# Reading a minibinder's interface with a bacterial ester cyclase

The target is a bacterial ester cyclase, or possibly one domain of it. Its binding site combines loops bearing proline and aromatic residues with helices that offer both greasy and polar side chains.

Target sequence: MTTQDQRKQRLVAFIRQIWDEGEVDAADGYIAETYTIHHDPGDPWEGKSLDRAGFRERVRTSRAAFPDQRFDIQALFADGDAVVMTWLWNGTHWGDLPGFPATGRAIHMSGATVYMFDSAERLTGHWQVTDRLGVFQQLQRNR

The starting design is a helical minibinder of 65 residues: GKREMAIQILKDLQQEIDDTKELLKVDDSPETKEKLETVTDLRNFVKGKFDKGKYDDVLIILMIL

Folding the sequences together gives this model.
């Protein structure tokens, strides 16, 4: 099994265990000590780095309103130290967000993320585009 | 800190509004008009939170993605 195949498998495990299942304490086994958000327009951490505690808090906070969220991975492309993941995302608005009390209605999102790996096969950061405005539109319409 | 991050978010949203207005000059489509309306609504929402000192609210709503 190639290094690229191993990185794809590791990325899938990371998405399932950390993001889908919310096992945030396990994140430290997947990420490097510093995780950099190289590009993610609209994200408050764009261009910044998180330590492991900061990364765990990001996952916990992001999942709080959508505890049943699931990524539907569309494609994985590996080259060098990167894996590109295209994805759909679905969740139910079960938790309150600022200005958007929970509605129990479905929310949908899509995007593409480039995940970078180090030589120890740990994630060091990402480059992402997603339809952040589309999520905001859904929140407004469902209100 | 959190306030400085929220200031940067507001600057970025204003830049996106300005860029979309320039795009509208050469792409007068329903999609471009809807984008301008949506980013303007988001910027106004964020500004409202910022003016009340609710910087955590600004960061949380934009980080959920």
């Amino acid at each position: 099994m190639t290094t690229q195949d191993q990185r794809k498998q590791r990325l899938v495990a990371f998405i399932r265990q950390i993001w889908d299942e919310g096992e945030v304490d396990a994140a430290d086994g997947y990420i490097a000590e510093t995780y950099t958000i190289h590009h993610d327009p609209g994200d408050p951490w764009e261009g910044k780095s998180l330590d492991r505690a900061g990364f765990r808090e990001r996952v916990r906070t992001s999942r709080a309103a959508f505890p049943d969220q699931r990524f539907d991975i569309q494609a994985l492309f590996a080259d060098g130290d990167a894996v590109v993941m295209t994805w759909l995302w679905n969740g139910t608005h079960w938790g309150d967000l600022p200005g958007f009390p929970a509605t129990g209605r479905a929310i949908h999102m899509s995007g593409a993320t480039v995940y970078m790996f180090d030589s120890a096969e740990r994630l060091t950061g990402h480059w992402q585009v997603t339809d952040r405005l589309g999520v905001f539109q859904q929140l407004q319409r469902n209100r | 800190g959190k306030r400085e991050m929220a200031i940067q978010i507001l600057k970025d949203l204003q830049q996106e509004i300005d860029d979309t207005k320039e795009l509208l000059k050469v792409d007068d489509s329903p999609e471009t008009k809807e984008k301008l309306e949506t980013v303007t609504d988001l910027r106004n929402f964020v500004k409202g939170k910022f003016d009340k000192g609710k910087y955590d609210d600004v960061l949380i709503i934009l980080m959920i993605l």

Every structure and outcome here is computed, and none is measured. Each mutant carries one swap in the binder and is compared with the reference, the best design so far.

## Helix 2 and the target's C-terminal region

In the starting design, binder Glu34 forms a salt bridge with target Arg141. What does E34K do to predicted affinity?

Prediction: Lowers it. The mutant has no reliable pose to inspect, but trading an attraction for a likely repulsion could explain the loss.

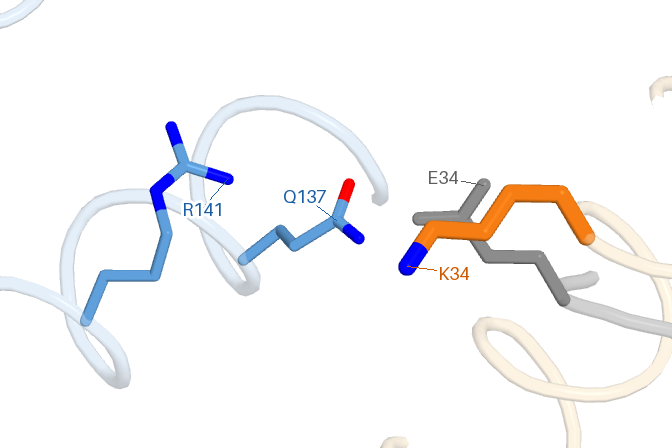
E34K near target Gln137 and Arg141, with the old side chain gray, the new one orange and the target's residues blue. In every panel, a dashed line is a polar contact in that particular model; some don't hold up in repeat predictions, and the text doesn't count them.

Binder Lys35 only grazes target Leu133. Is any binding benefit expected from K35L?

Prediction: None. It's a liability. The binder's placement becomes uncertain, and so faint an original contact does not explain why.

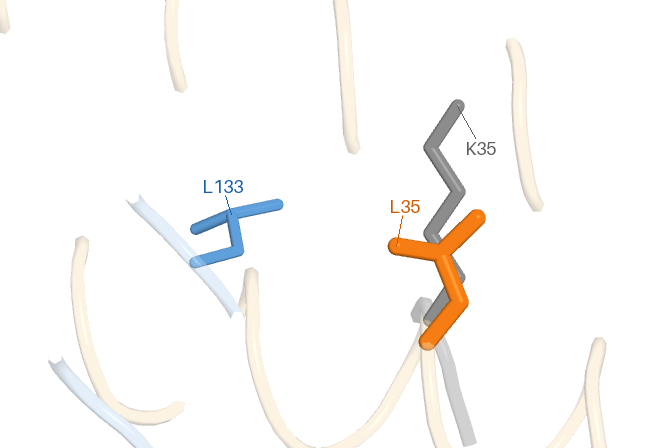
K35L beside target Leu133.

## Helix 3 and the target's loops

Binder Ile61 rests against target Leu97 and Phe100. Is I61E modelled as affinity-enhancing, affinity-reducing or affinity-neutral?

Prediction: Strongly affinity-reducing. No dependable pose emerges. These greasy neighbours probably cannot repay a carboxylate for the water it must shed.

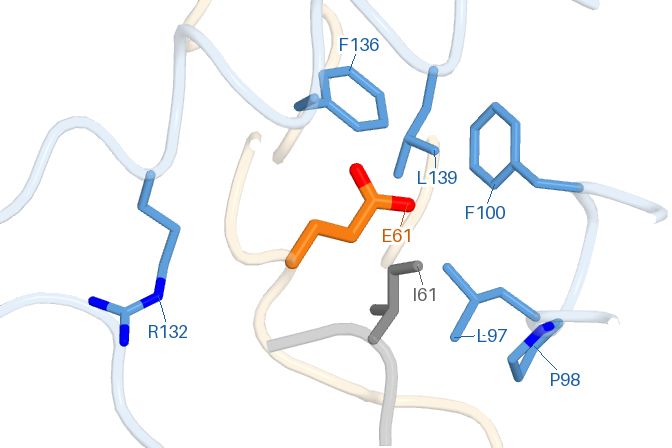
I61E laid onto the reference's pose, with target Leu97, Pro98, Phe100 and Phe136.

Binder Met63 lies against target Pro44, Arg58 and Thr61. What does M63Q do to computed affinity?

Prediction: Raises it greatly, and this mutant becomes the reference. Gln63 still touches Pro44 and Arg58, and adds hydrogen bonds to target Ser62 and the Arg58 backbone. Glutamine has roughly methionine's reach, and its amide likely satisfies polar groups that methionine cannot. The gain comes even though binder Glu34 loses its salt bridge.

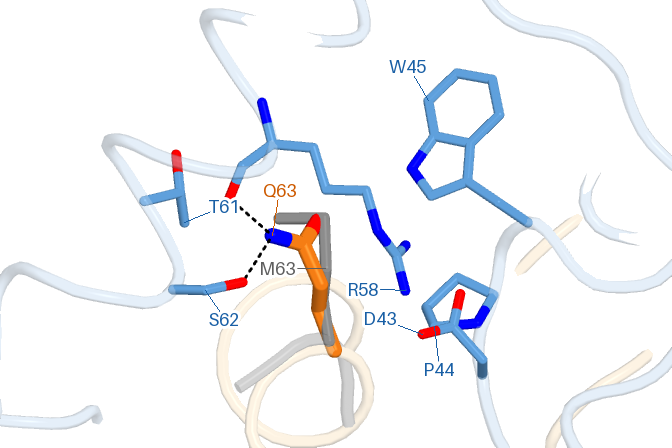
M63Q among target Pro44, Trp45, Arg58, Thr61 and Ser62.

## The Pro98 loop and the binder's tail

Binder Phe45, on helix 2, leans on target Gly99 and Phe100. Does F45H bring any predicted binding benefit?

Prediction: No, it's a major liability. The mutant cannot be placed with confidence. Histidine's smaller, more polar ring is presumably a poor cover for this hydrophobic patch.

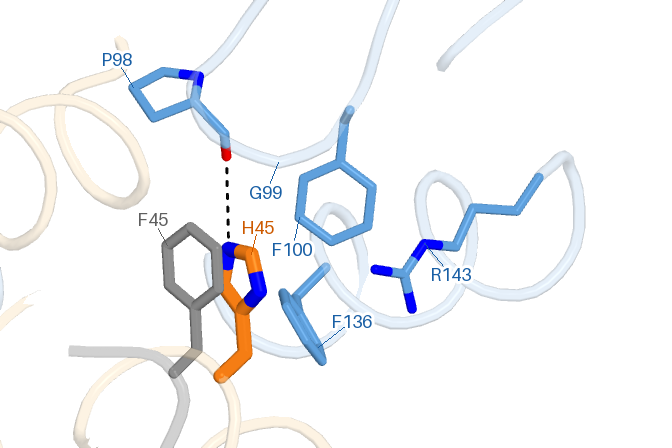
F45H with target Pro98, Gly99, Phe100 and Phe136.

The binder's terminal Leu65 nestles against target Arg132, Val135 and Phe136, with a backbone hydrogen bond to Thr130. How would you categorise the modelled effect of L65R?

Prediction: Sharply affinity-reducing. There is no trustworthy pose, but a long, charged side chain seems ill suited to leucine's largely nonpolar seat.

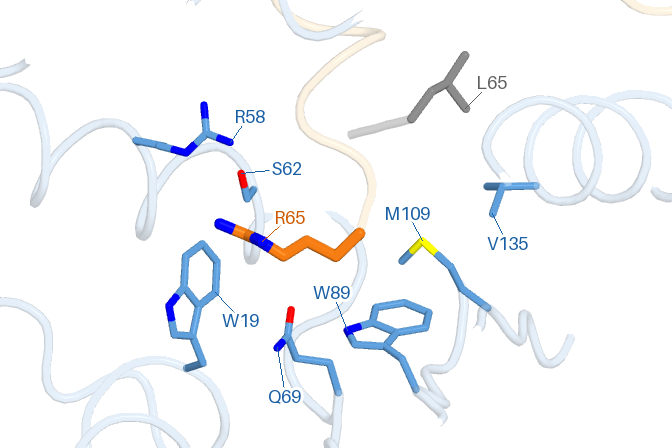
L65R laid onto the reference's pose, with target Trp19, Arg58, Trp89 and Val135.

Binder Ile60 sits against target Pro98. What happens to predicted affinity with I60R?

Prediction: It falls. Arg60 keeps the proline contact and hydrogen-bonds to the backbone of target Asp96, while binder Glu34 regains its salt bridge. However, binder Lys49 and Ile64 lose target Pro98 and Leu97 respectively, and binder Leu65 trades packing on target Arg132 for Trp87 and Trp89. The disturbed packing may outweigh the new bonds.

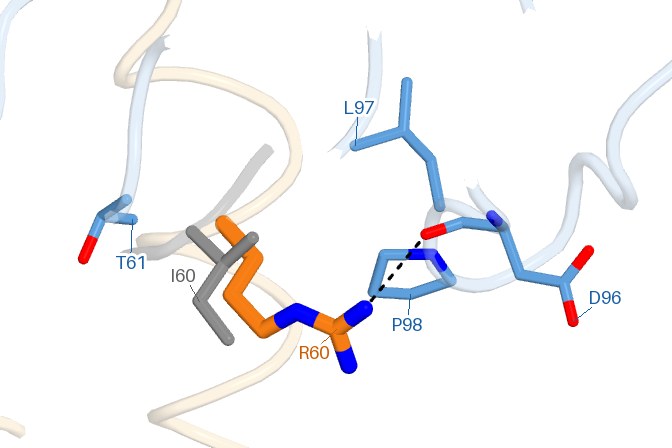
I60R near target Thr61, Asp96, Leu97 and Pro98.

## Helix 2 beside target Leu133 and Gln137

In the current reference, binder Lys35 presses against target Leu133. Is there a computed binding benefit from K35M?

Prediction: None, and the cost is large. Met35 only brushes Leu133. Both nonpolar replacements fare worse than lysine, so its charge may matter, though the contacts leave the size of this loss unexplained.

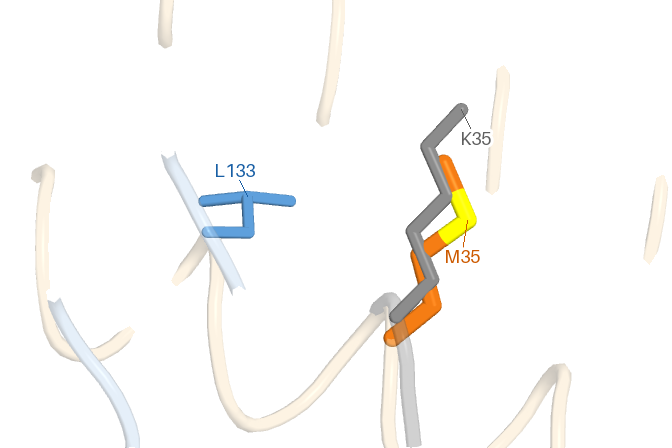
K35M beside target Leu133.

Binder Glu34 now hydrogen-bonds to target Gln137. Is E34R predicted to enhance affinity, reduce it or be neutral?

Prediction: Affinity-neutral, so the reference stays. Arg34 hardly reaches Gln137. Charge reversal may cost less here than in E34K because this reference already lacks the salt bridge to target Arg141.

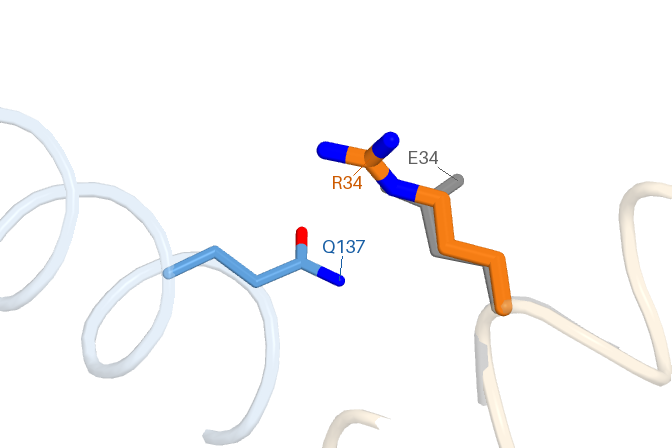
E34R beside target Gln137.

## Around target Pro44 and Trp45

Binder Gln63 touches target Pro44 and Arg58, and hydrogen-bonds to Ser62 and the Arg58 backbone. What does Q63Y do to modelled affinity?

Prediction: Lowers it. The binder takes a different pose, with Tyr63 against target Pro44, Trp45, Arg58, Thr61 and Ser62, and its backbone bonded to Ser62. Broader contact apparently cannot replace the amide's hydrogen bonds.

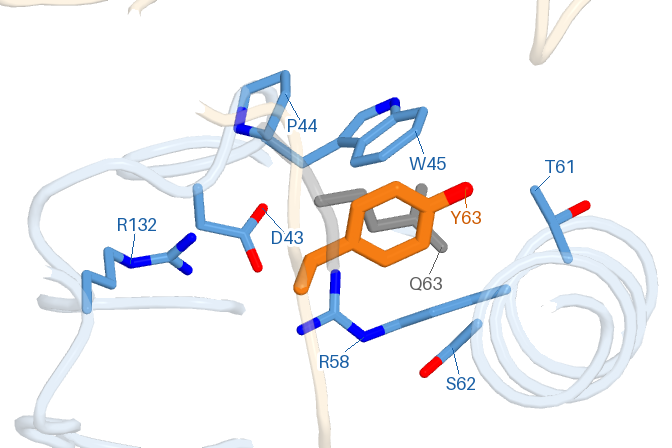
Q63Y among target Pro44, Trp45, Arg58, Thr61 and Ser62.

On helix 1, binder Met5 lies across target Pro44, Trp45 and Lys48. Should we expect any binding benefit from M5R?

Prediction: No, it's a serious liability. Arg5 retains only Trp45. Lost packing and a positive charge near Lys48 are both plausible causes.

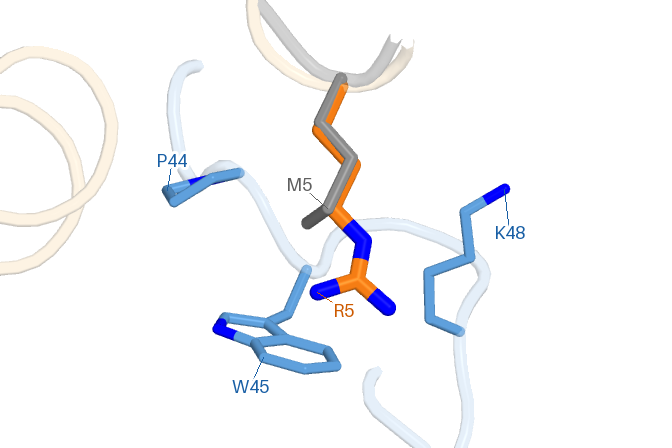
M5R with target Pro44, Trp45 and Lys48.

## Target Pro98 and the surfaces around the tail

Binder Lys49, on helix 2, rests on target Pro98. Which category of predicted effect does K49F belong in?

Prediction: Affinity-enhancing, and the swap joins M63Q in the reference. Phe49 meets the same proline, while binder Phe45 gains target Phe136 and binder Gln63 gains target Thr61. Aromatic faces often stack well on proline rings, which may account for the improvement.

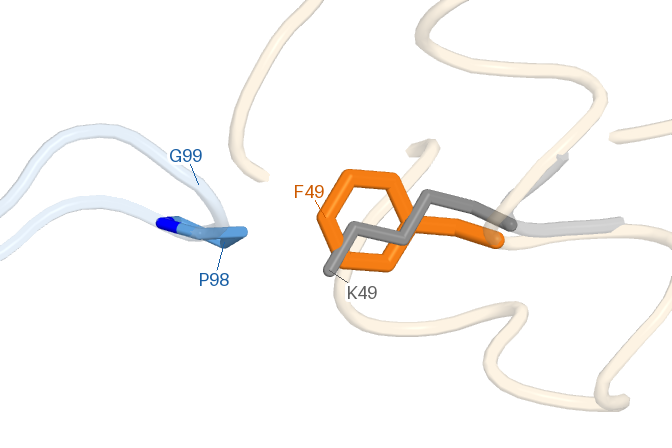
K49F beside target Pro98 and Gly99.

Binder Leu65 still contacts target Arg132, Val135 and Phe136, its backbone now bonded to Arg132. What does L65Q do to expected affinity?

Prediction: Lowers it steeply. Gln65 relocates to target Phe71, Trp87 and Met109, hydrogen-bonding to Gln128 and, through its backbone, to Arg58. Among other shifts, binder Gln63 loses its bond to the Arg58 backbone. Together with L65R, this suggests that a hydrophobic side chain keeps the tail seated.

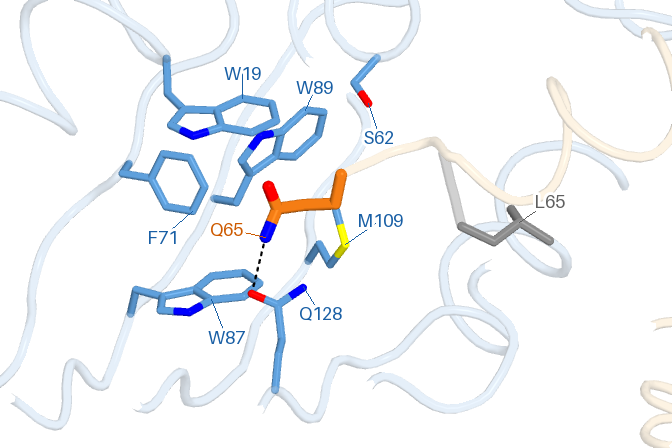
L65Q with the old binder laid onto the new pose, showing target Phe71, Trp87, Met109 and Gln128.

Binder Phe49 covers target Pro98. Is there any predicted binding benefit from adding a hydroxyl with F49Y?

Prediction: None. It's a setback. Tyr49 keeps Pro98 and hydrogen-bonds to the backbone of target Gly99, and further hydrogen bonds appear elsewhere. But binder Gln63, Ile64 and Leu65 lose their packing against target Thr61, Leu97 and Arg132 respectively. As with I60R, new bonds seem to come at the expense of fit.

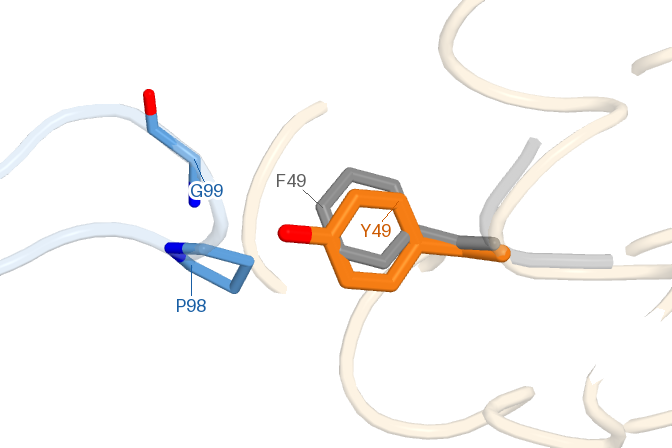
F49Y beside target Pro98 and Gly99.

Binder Phe45 now spans target Gly99, Phe100 and Phe136. Is F45D computed to be enhancing, reducing or neutral for affinity?

Prediction: Heavily affinity-reducing. The binder finds no convincing pose. Aspartate removes the ring and adds a charge, and alongside F45H the result suggests that this patch needs a large nonpolar partner.

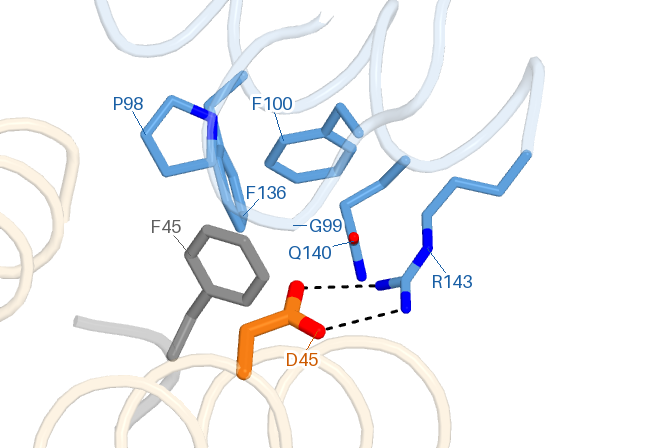
F45D with target Gly99, Phe100, Phe136, Gln140 and Arg143.

Binder Ile64, at the end of helix 3, touches target Ser62 and Leu97. What does I64T do to predicted affinity?

Prediction: Raises it, and the swap is carried into the reference. Thr64 keeps Leu97 and meets target Phe66 in place of Ser62. Binder Gln63 gains a hydrogen bond to target Trp45 and binder Asp41 reaches target Phe136, though binder Lys35 leaves target Leu133. The smaller branched side chain may let the helix settle more snugly.

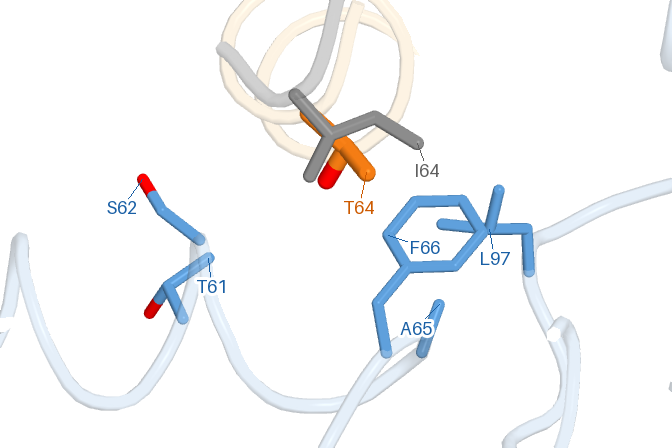
I64T among target Ser62, Ala65, Phe66 and Leu97.

## The two proline patches

Binder Met5 still lies over target Pro44, Trp45 and Lys48. Does M5K offer any modelled binding benefit?

Prediction: No, it's a liability. Lys5 merely skims Pro44 and Trp45, and the contacts just gained by binder Asp41 and Gln63 disappear. Like arginine, lysine probably brings an unwelcome charge to a spot that suits a greasy chain.

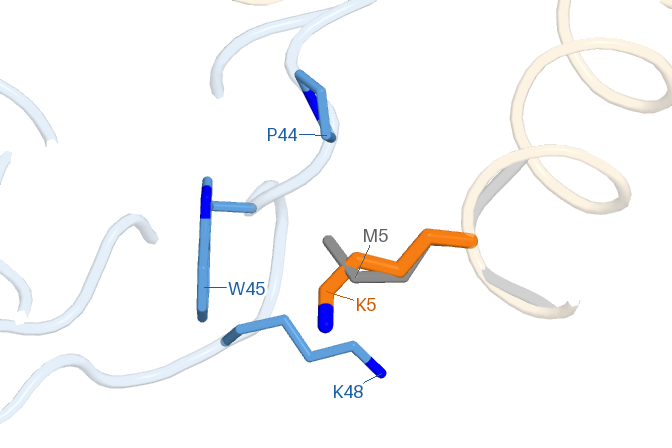
M5K with target Pro44, Trp45 and Lys48.

Binder Phe49 remains against target Pro98. How would you classify the predicted effect of restoring lysine with F49K?

Prediction: Affinity-reducing. Lys49 still touches Pro98, but binder Asp41 and Phe45 lose target Phe136, and binder Gln63 loses its bond to target Trp45. New contacts with target Gln140 and Phe100 apparently do not compensate. The reversal supports the idea that Phe49 helps seat the wider interface.

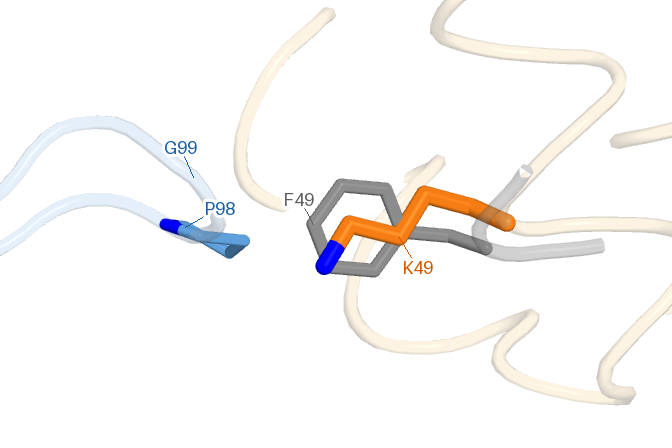
F49K beside target Pro98 and Gly99.

## What this target wants

The best design combines K49F, M63Q and I64T. It ranks far above the start, and its interface is predicted with confidence.

Final sequence: GKREMAIQILKDLQQEIDDTKELLKVDDSPETKEKLETVTDLRNFVKGFFDKGKYDDVLIILQTL

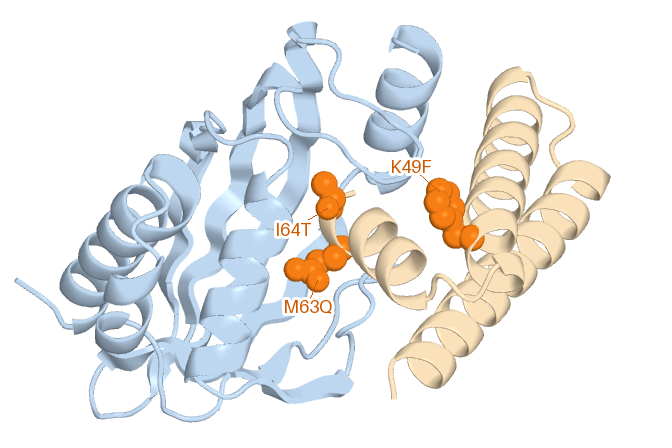
The whole final complex, with the target pale blue, the binder pale orange and the side chains that differ from the start as orange spheres.

The predictions favor hydrophobic cover at several places. Binder Met5 lies on target Pro44 and Trp45, binder Phe45 bridges target Phe100 and Phe136, and binder Leu65 sits against target Val135 and Phe136. Around target Pro98, they favor isoleucine at binder positions 60 and 61, and phenylalanine over lysine or tyrosine at 49.

Polar side chains are favored in specific spots. Binder position 63 does best with glutamine, which hydrogen-bonds to target Trp45, Ser62 and the Arg58 backbone, and position 64 prefers compact threonine to isoleucine. Lysine beats leucine and methionine at 35, for unclear reasons, while 34 tolerates arginine in a design already lacking its salt bridge.

The predictions argue against charged or polar replacements at binder positions 5, 45 and 65, arginine at 60, glutamate at 61 and a bulky ring at 63. They also warn against gaining a hydrogen bond at the cost of packing elsewhere.